Engineer: The target is a cystatin domain-containing protein from Pseudomonadota. The site spans two loops and neighbouring strands, and the binder is a helical, 94-residue minibinder.

Target sequence: MSNNNIPGGWTAFNFDLTPEAQKVFKEAVNLVGATYTPIAFATQVVAGTNYSFLSKVQAVVPNAQLRVVKVHIHQPLQGQPHITQIIDIQP

Starting binder: SEEEIEEAVEQAAERMVESLFKNGGDADLVMNQFFYGALRHVSSPKTRQDMLEFKKEFRNEIKENYDKKGLSRKEMKEFFKKKLREFYEKFFNQ

Modelled complex:
């Protein structure tokens, strides 16, 4: 039937990073000024897959403090995944 | 500490040179990729402005050394290390 189905809700966060999620993160996250380490992810089915990663981040600076962000990535049906948003998570 | 500065210098320089050469000498990309994190930690408007001025100078020197002088990957890495030491000493020396 139609592939313009209802956009899926977001899954719960999964703390077991699948090989697929790890590959998506590695391919999309190409920032040189910080190290991003994914902690958990959730997905949403669209035309392709949207990812929401909970991620540690530590800037490549002296005395860097560890922070937490959400990294949103879109994986199209064909092509490379890319970051759509990085959302700071403040205490 | 000097150890923390040198460790950051080595790590950032290697990442910068890898990005610059992988992306055909795109100095704006390298600067944006690096300064995205550094600028997020700055609360002082004066310090933020000083960092943005440093970023602009750094970007221009990348273009001079890469595009005009044609420095090798190894020479560009040494250039990056020199500029990063200046940056960290000026903004992160405490």
């Amino acid at each position: 039937m139609s592939n313009n189905n209802i956009p899926g809700g977001w899954t719960a966060f999964n703390f077991d990073l699948t090989p697929e999620a790890q590959k998506v993160f590695k391919e999309a996250v190409n920032l040189v000024g910080a190290t991003y380490t994914p902690i958990a992810f959730a997905t949403q089915v669209v035309a392709g897959t949207n990812y929401s990663f909970l991620s540690k981040v530590q800037a490549v600076v002296p005395n860097a403090q560890l922070r937490v962000v959400k990294v949103h990535i879109h994986q199209p049906l064909q092509g490379q995944p890319h970051i759509t948003q990085i959302i700071d998570i403040q205490p | 500490s000097e150890e923390e500065i040198e460790e950051a210098v080595e790590q950032a320089a290697e990442r910068m040179v890898e990005s610059l050469f992988k992306n055909g000498g795109d100095a704006d990309l390298v600067m944006n990729q690096f300064f995205y994190g550094a600028l997020r930690h700055v609360s002082s408007p004066k310090t933020r402005q000083d960092m943005l001025e440093f970023k602009k100078e750094f970007r221009n020197e990348i273009k001079e050394n890469y595009d005009k002088k044609g420095l090798s990957r190894k020479e560009m890495k040494e250039f990056f290390k020199k500029k990063l030491r200046e940056f960290y000493e000026k903004f992160f020396n405490q």

Analyst: The target's loops run from N30 to G33 and from V60 to Q65. All structures and outcomes here are computed predictions, not measurements.

Engineer: I'll name mutations on the binder, and the residues they touch on the target. The first candidate combines R40W and F92N. R40 forms a salt bridge with D88, and F92 rests on V61 and P62. Does it enhance predicted binding?

Analyst: No, it reduces predicted binding, and no reliable pose emerges. Losing either the salt bridge or the aromatic packing could be responsible. The starting binder remains the parent.

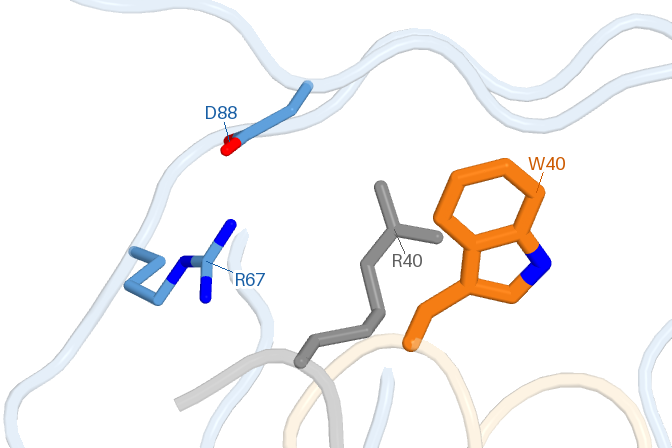
Binder mutation R40W beside target R67 and D88, with the old side chain gray, the new orange and target residues blue. In every panel, a dashed line is a polar contact in that particular model; a bond that most other predictions lack is treated as absent in the text.

Engineer: R15 touches V32 and hydrogen-bonds to its backbone and to T35. H41 touches and hydrogen-bonds to R67. Do R15Q and H41E together weaken the modelled interaction?

Analyst: No, it is predicted to tighten greatly, and both enter the parent. Q15 still touches V32 and bonds to the G33 and A34 backbone. E41 meets V61 and A64 and bonds to Q65's backbone. Gripping backbone on both sides of the site may help, though neither mutation can take sole credit.

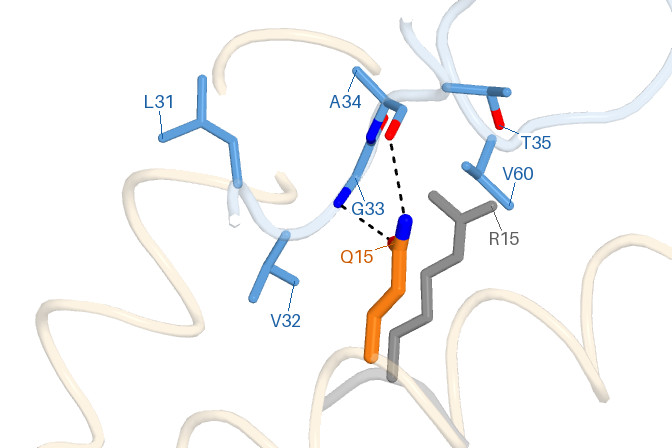
R15Q beside target V32, G33, A34 and T35.

Engineer: S19 grazes V32, while R40 lies against R67 and pairs with D88. How would you classify S19V with R40W for predicted affinity?

Analyst: Strongly detrimental. V19 contacts N30 and V32, and W40 lies on R67 and D88. The added packing may not repay the lost salt bridge, but either mutation could be at fault.

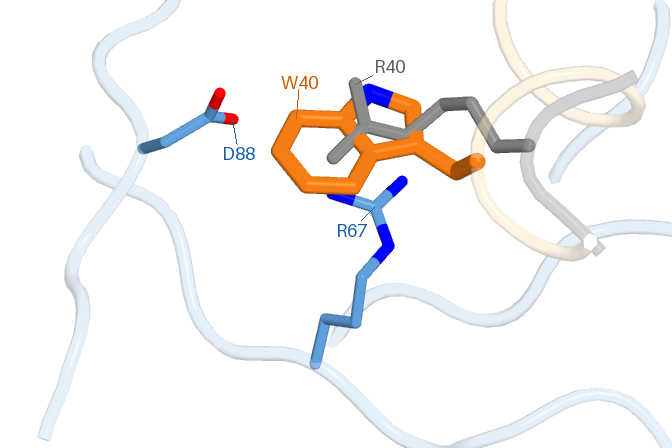
R40W beside target R67 and D88.

Engineer: Y88, on helix 4, covers V61 and P62 and hydrogen-bonds to V60's backbone. Does Y88L reduce the expected affinity?

Analyst: Yes, sharply, leaving no dependable pose. Leucine is hydrophobic but probably lacks the ring's reach and flat face.

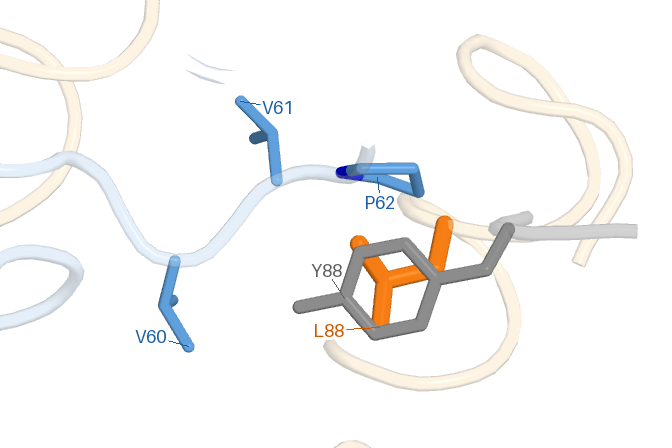
Y88L beside target V60, V61 and P62.

Engineer: A38, on helix 2, just brushes V61. Does A38M reduce computed binding?

Analyst: Yes, greatly. M38 presses on V61, but binder E41 and R40 lose packing contacts. The longer side chain seems to displace its neighbours.

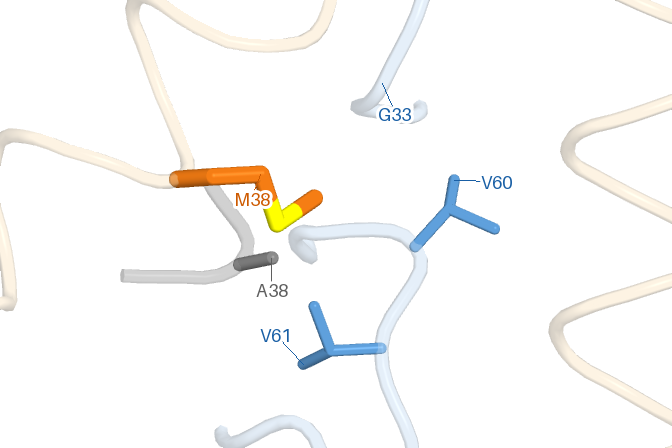
A38M beside target G33, V60 and V61.

Engineer: A8, on helix 1, touches V61. Does A8Q enhance predicted binding?

Analyst: Yes, it does, and Q8 joins the parent. It contacts V60 and V61 and hydrogen-bonds to V61's backbone, while binder A12 gains V60. Glutamine plausibly suits a loop offering both hydrophobic side chains and polar backbone.

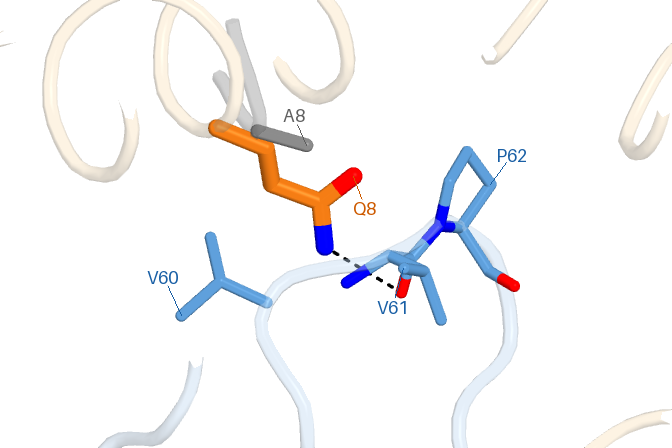
A8Q beside target V60, V61 and P62.

Engineer: Q11 bonds to T35 and touches V60. E41 meets V61, A64 and Q65's backbone. Do Q11K and E41S weaken the modelled interaction?

Analyst: Yes, considerably. K11 keeps only V60, S41 scarcely reaches A59 and V61, and binder Q8 loses its backbone bond. The missing hydrogen bonds probably matter, though each mutation's share is unclear.

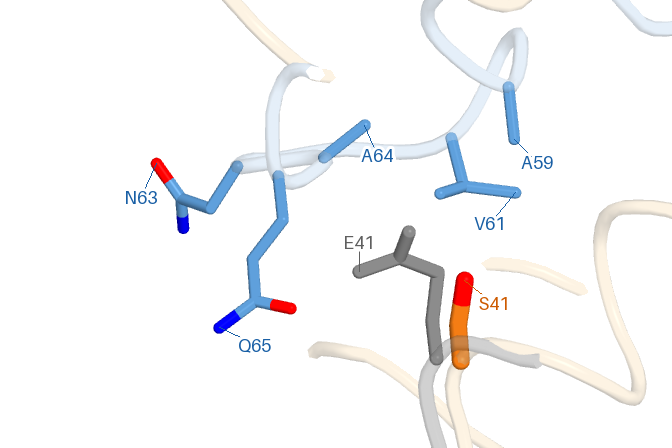
E41S beside target A59, V61, A64 and Q65.

Engineer: Q15 touches V32 and bonds to the G33 and A34 backbone. Is Q15L predicted to be enhancing, neutral or detrimental?

Analyst: Highly detrimental, with no trustworthy pose. Leucine's side chain cannot hydrogen-bond, which suggests the amide anchors this part of helix 1.

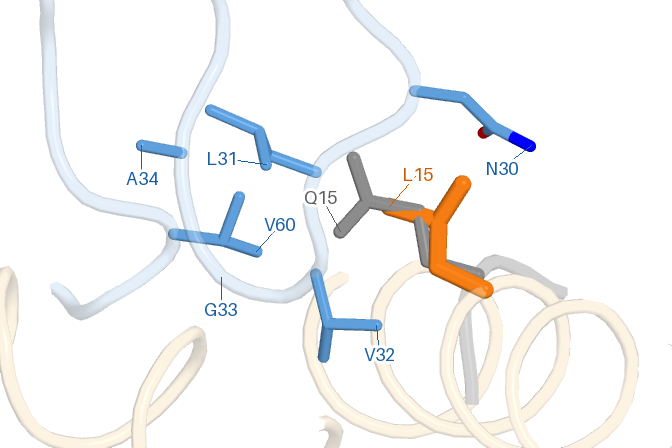
Q15L beside target V32, G33 and A34.

Engineer: E41 holds Q65's backbone and Y88 holds V60's, and both touch V61. Does E41R with Y88N reduce the expected affinity?

Analyst: Yes, steeply, and the binder's placement becomes uncertain. Reversing a charge near target R67, removing the ring, or both could explain it.

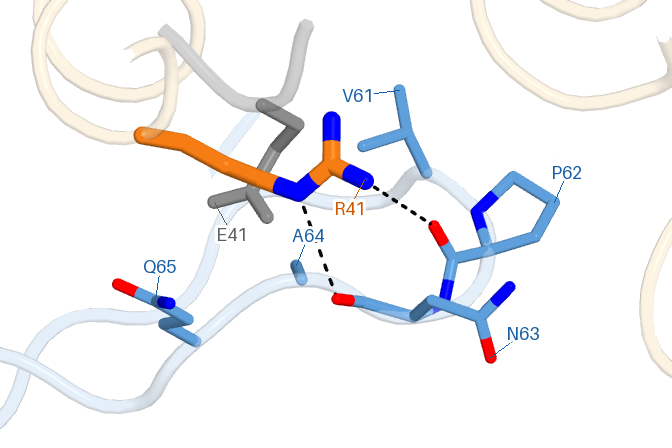
E41R beside target V61, A64 and Q65.

Engineer: Y88F removes the hydroxyl that bonds to V60's backbone. Does it reduce computed binding?

Analyst: No, predicted binding roughly holds, and the parent keeps Y88. F88 still covers V61 and P62, so the ring appears to matter more than the hydrogen bond.

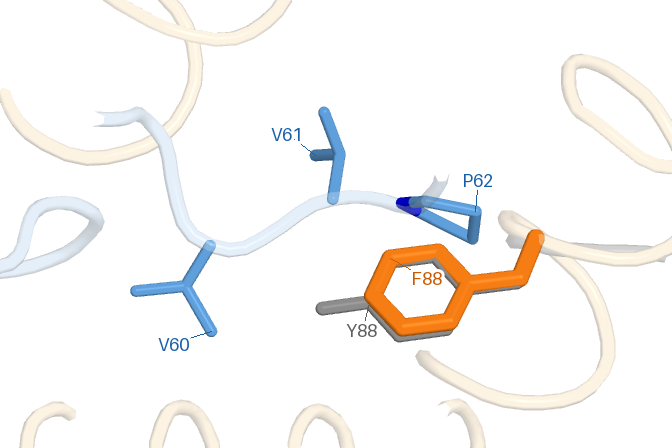
Y88F beside target V60, V61 and P62.

Engineer: Q8 contacts V60 and V61, Q33 contacts L31 and V32, and each bonds to target backbone. Does Q8Y with Q33A enhance predicted binding?

Analyst: No, it reduces it greatly. Y8 spreads across V60, V61 and P62, while A33 keeps only V32. Both backbone bonds vanish, and the tyrosine's packing apparently cannot compensate. The individual effects remain unresolved.

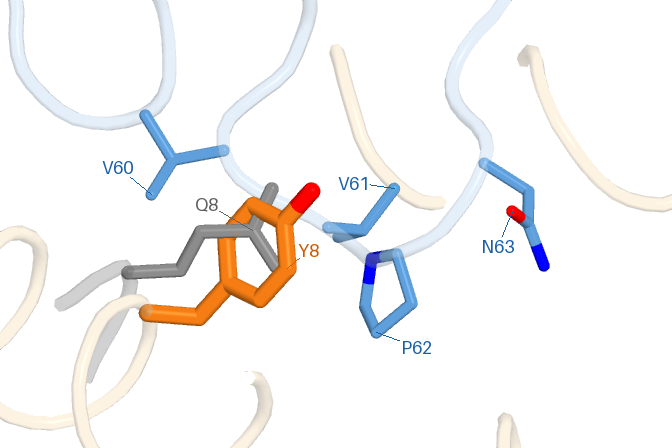
Q8Y beside target V60, V61 and P62.

Engineer: A38 now lightly touches A59 and V61. Does A38F weaken the modelled interaction?

Analyst: Yes, severely, with no convincing pose. Together with A38M, this suggests there is little room here.

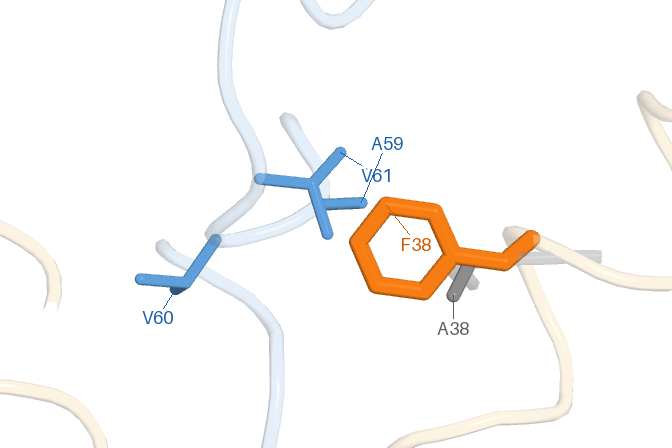
A38F laid onto the earlier design's pose, beside target A59, V60 and V61.

Engineer: S19, on helix 1, only skims V32. How would you classify S19L for predicted affinity?

Analyst: Strongly detrimental. L19 settles against V32 and nothing else is lost, so the contacts don't explain the drop.

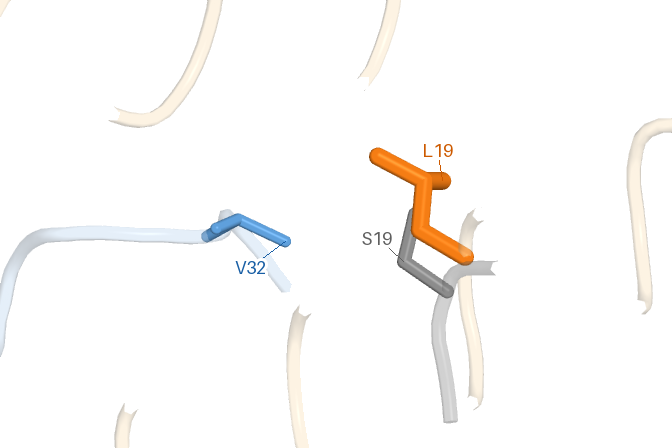
S19L beside target V32.

Engineer: Q11 engages T35 and V60, and the terminal Q94 grazes P62 and N63. Do Q11N and Q94S reduce the expected affinity?

Analyst: Yes, substantially. N11 loses the T35 bond and hardly reaches V60, S94 has no stable contact, and binder Q8 loses its backbone bond. Asparagine may be too short, though Q94S could contribute.

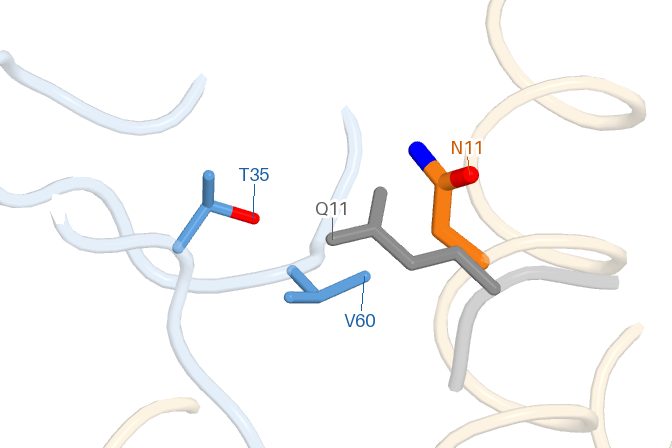
Q11N beside target T35 and V60.

Engineer: M16 brushes V32, and G37 brushes A59. Does M16R with G37N reduce computed binding?

Analyst: Yes, heavily, and no reliable pose remains. A charge beside hydrophobic V32 or an ill-fitting asparagine might be the cause.

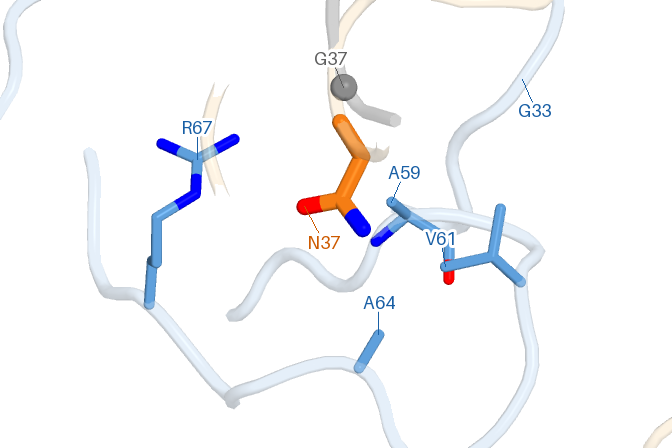
G37N laid onto the earlier design's pose, beside target G33, A59 and R67.

Engineer: G37H replaces that same helix 2 glycine near A59. Does it enhance predicted binding?

Analyst: Yes, and this candidate becomes the parent. H37 nestles among L31, G33, A34, Y36 and A59, hydrogen-bonding to Y36 and V32's backbone. Binder F34 also gains a backbone bond with V32. The ring seems to fill a hollow while satisfying its polar groups.

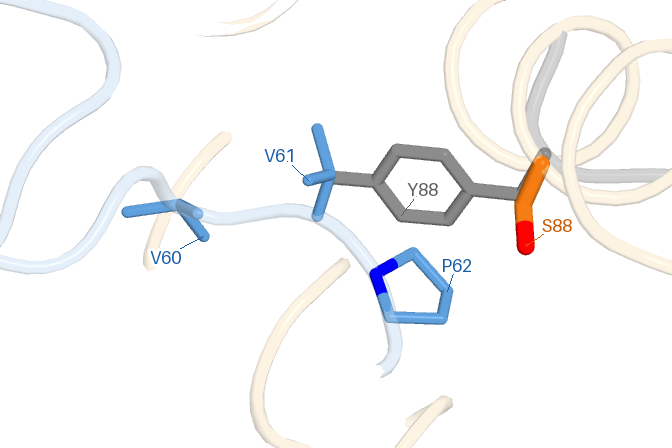
Engineer: Q33 lies against L31 and V32 and bonds to V32's backbone. Does Q33I weaken the modelled interaction?

Analyst: Before that, one candidate belongs between the last two, compared with the parent that still has G37.

Engineer: That is Y88S, replacing the ring over V61 and P62. Does it enhance predicted binding?

Analyst: No, it reduces it greatly, with no dependable pose. A hydroxyl without the ring appears insufficient. G37H is then the mutation carried forward.

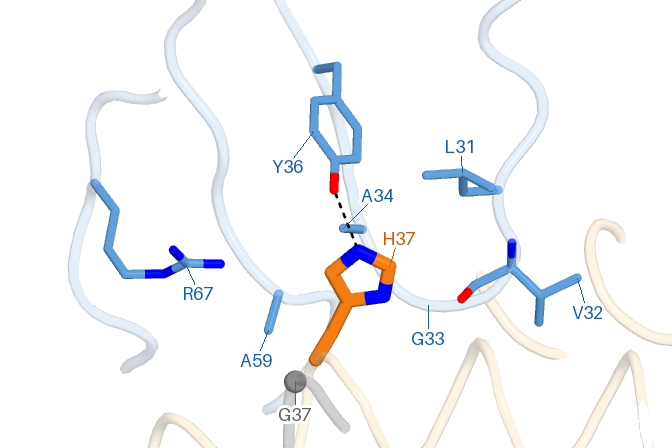
G37H beside target L31, V32, Y36 and A59.

Engineer: And does Q33I, on that parent, weaken the modelled interaction?

Analyst: Yes, markedly. I33 touches N30 and V32, but the bonds to V32's backbone from binder positions 33, 34 and 37 all disappear. Glutamine probably supports that whole network.

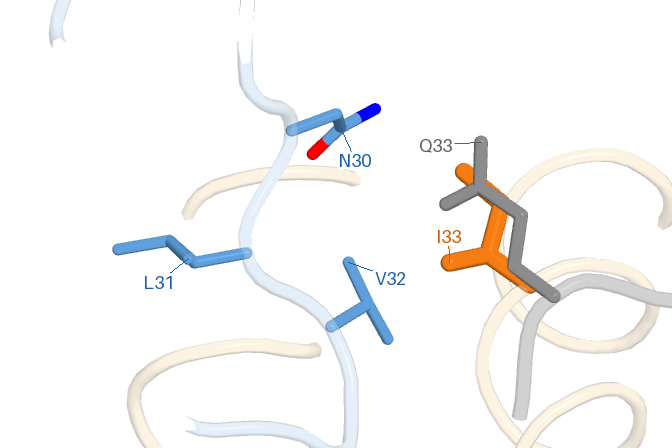
Q33I beside target N30, L31 and V32.

Engineer: F34 rests on V32 and G33. E41 meets A59, A64 and Q65's backbone. Is F34R with E41R predicted to be enhancing, neutral or detrimental?

Analyst: Very detrimental, with no credible pose. Either arginine could spoil the fit, one replacing a hydrophobic ring and the other reversing a charge.

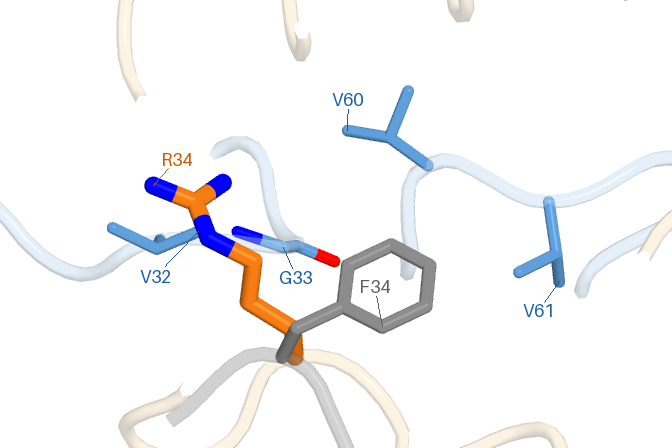
F34R laid onto the earlier design's pose, beside target V32, G33, V60 and V61.

Engineer: Which design is best overall?

Analyst: The one carrying A8Q, R15Q, G37H and H41E, predicted to bind far better than the start: SEEEIEEQVEQAAEQMVESLFKNGGDADLVMNQFFYHALREVSSPKTRQDMLEFKKEFRNEIKENYDKKGLSRKEMKEFFKKKLREFYEKFFNQ

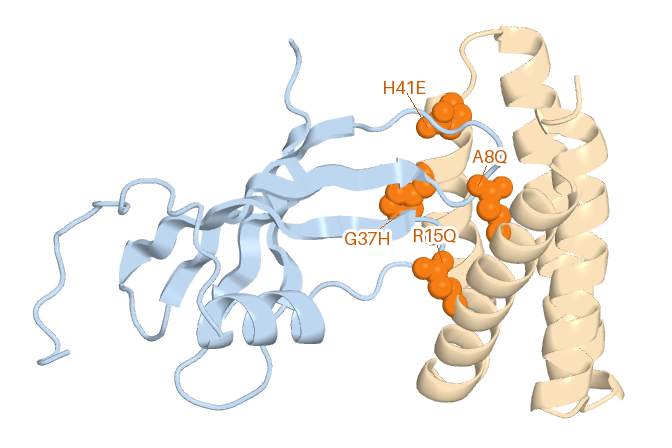
The final complex, with the target pale blue, the binder pale orange and changed side chains as orange spheres.

Engineer: What does this target want from a binder?

Analyst: The predictions favor side chains that both pack and hydrogen-bond, mostly to target backbone: glutamines at binder positions 8, 11, 15 and 33, histidine at 37 and glutamate at 41. They also favor an aromatic ring at 88 over target V61 and P62. Binder F34, F92 and the salt-bridging R40 look worth keeping, though they, like Q11 and E41, change only in paired mutations. The predictions argue against bulk at 38, hydrophobic replacements at 19, and trading backbone hydrogen bonds for nonpolar packing.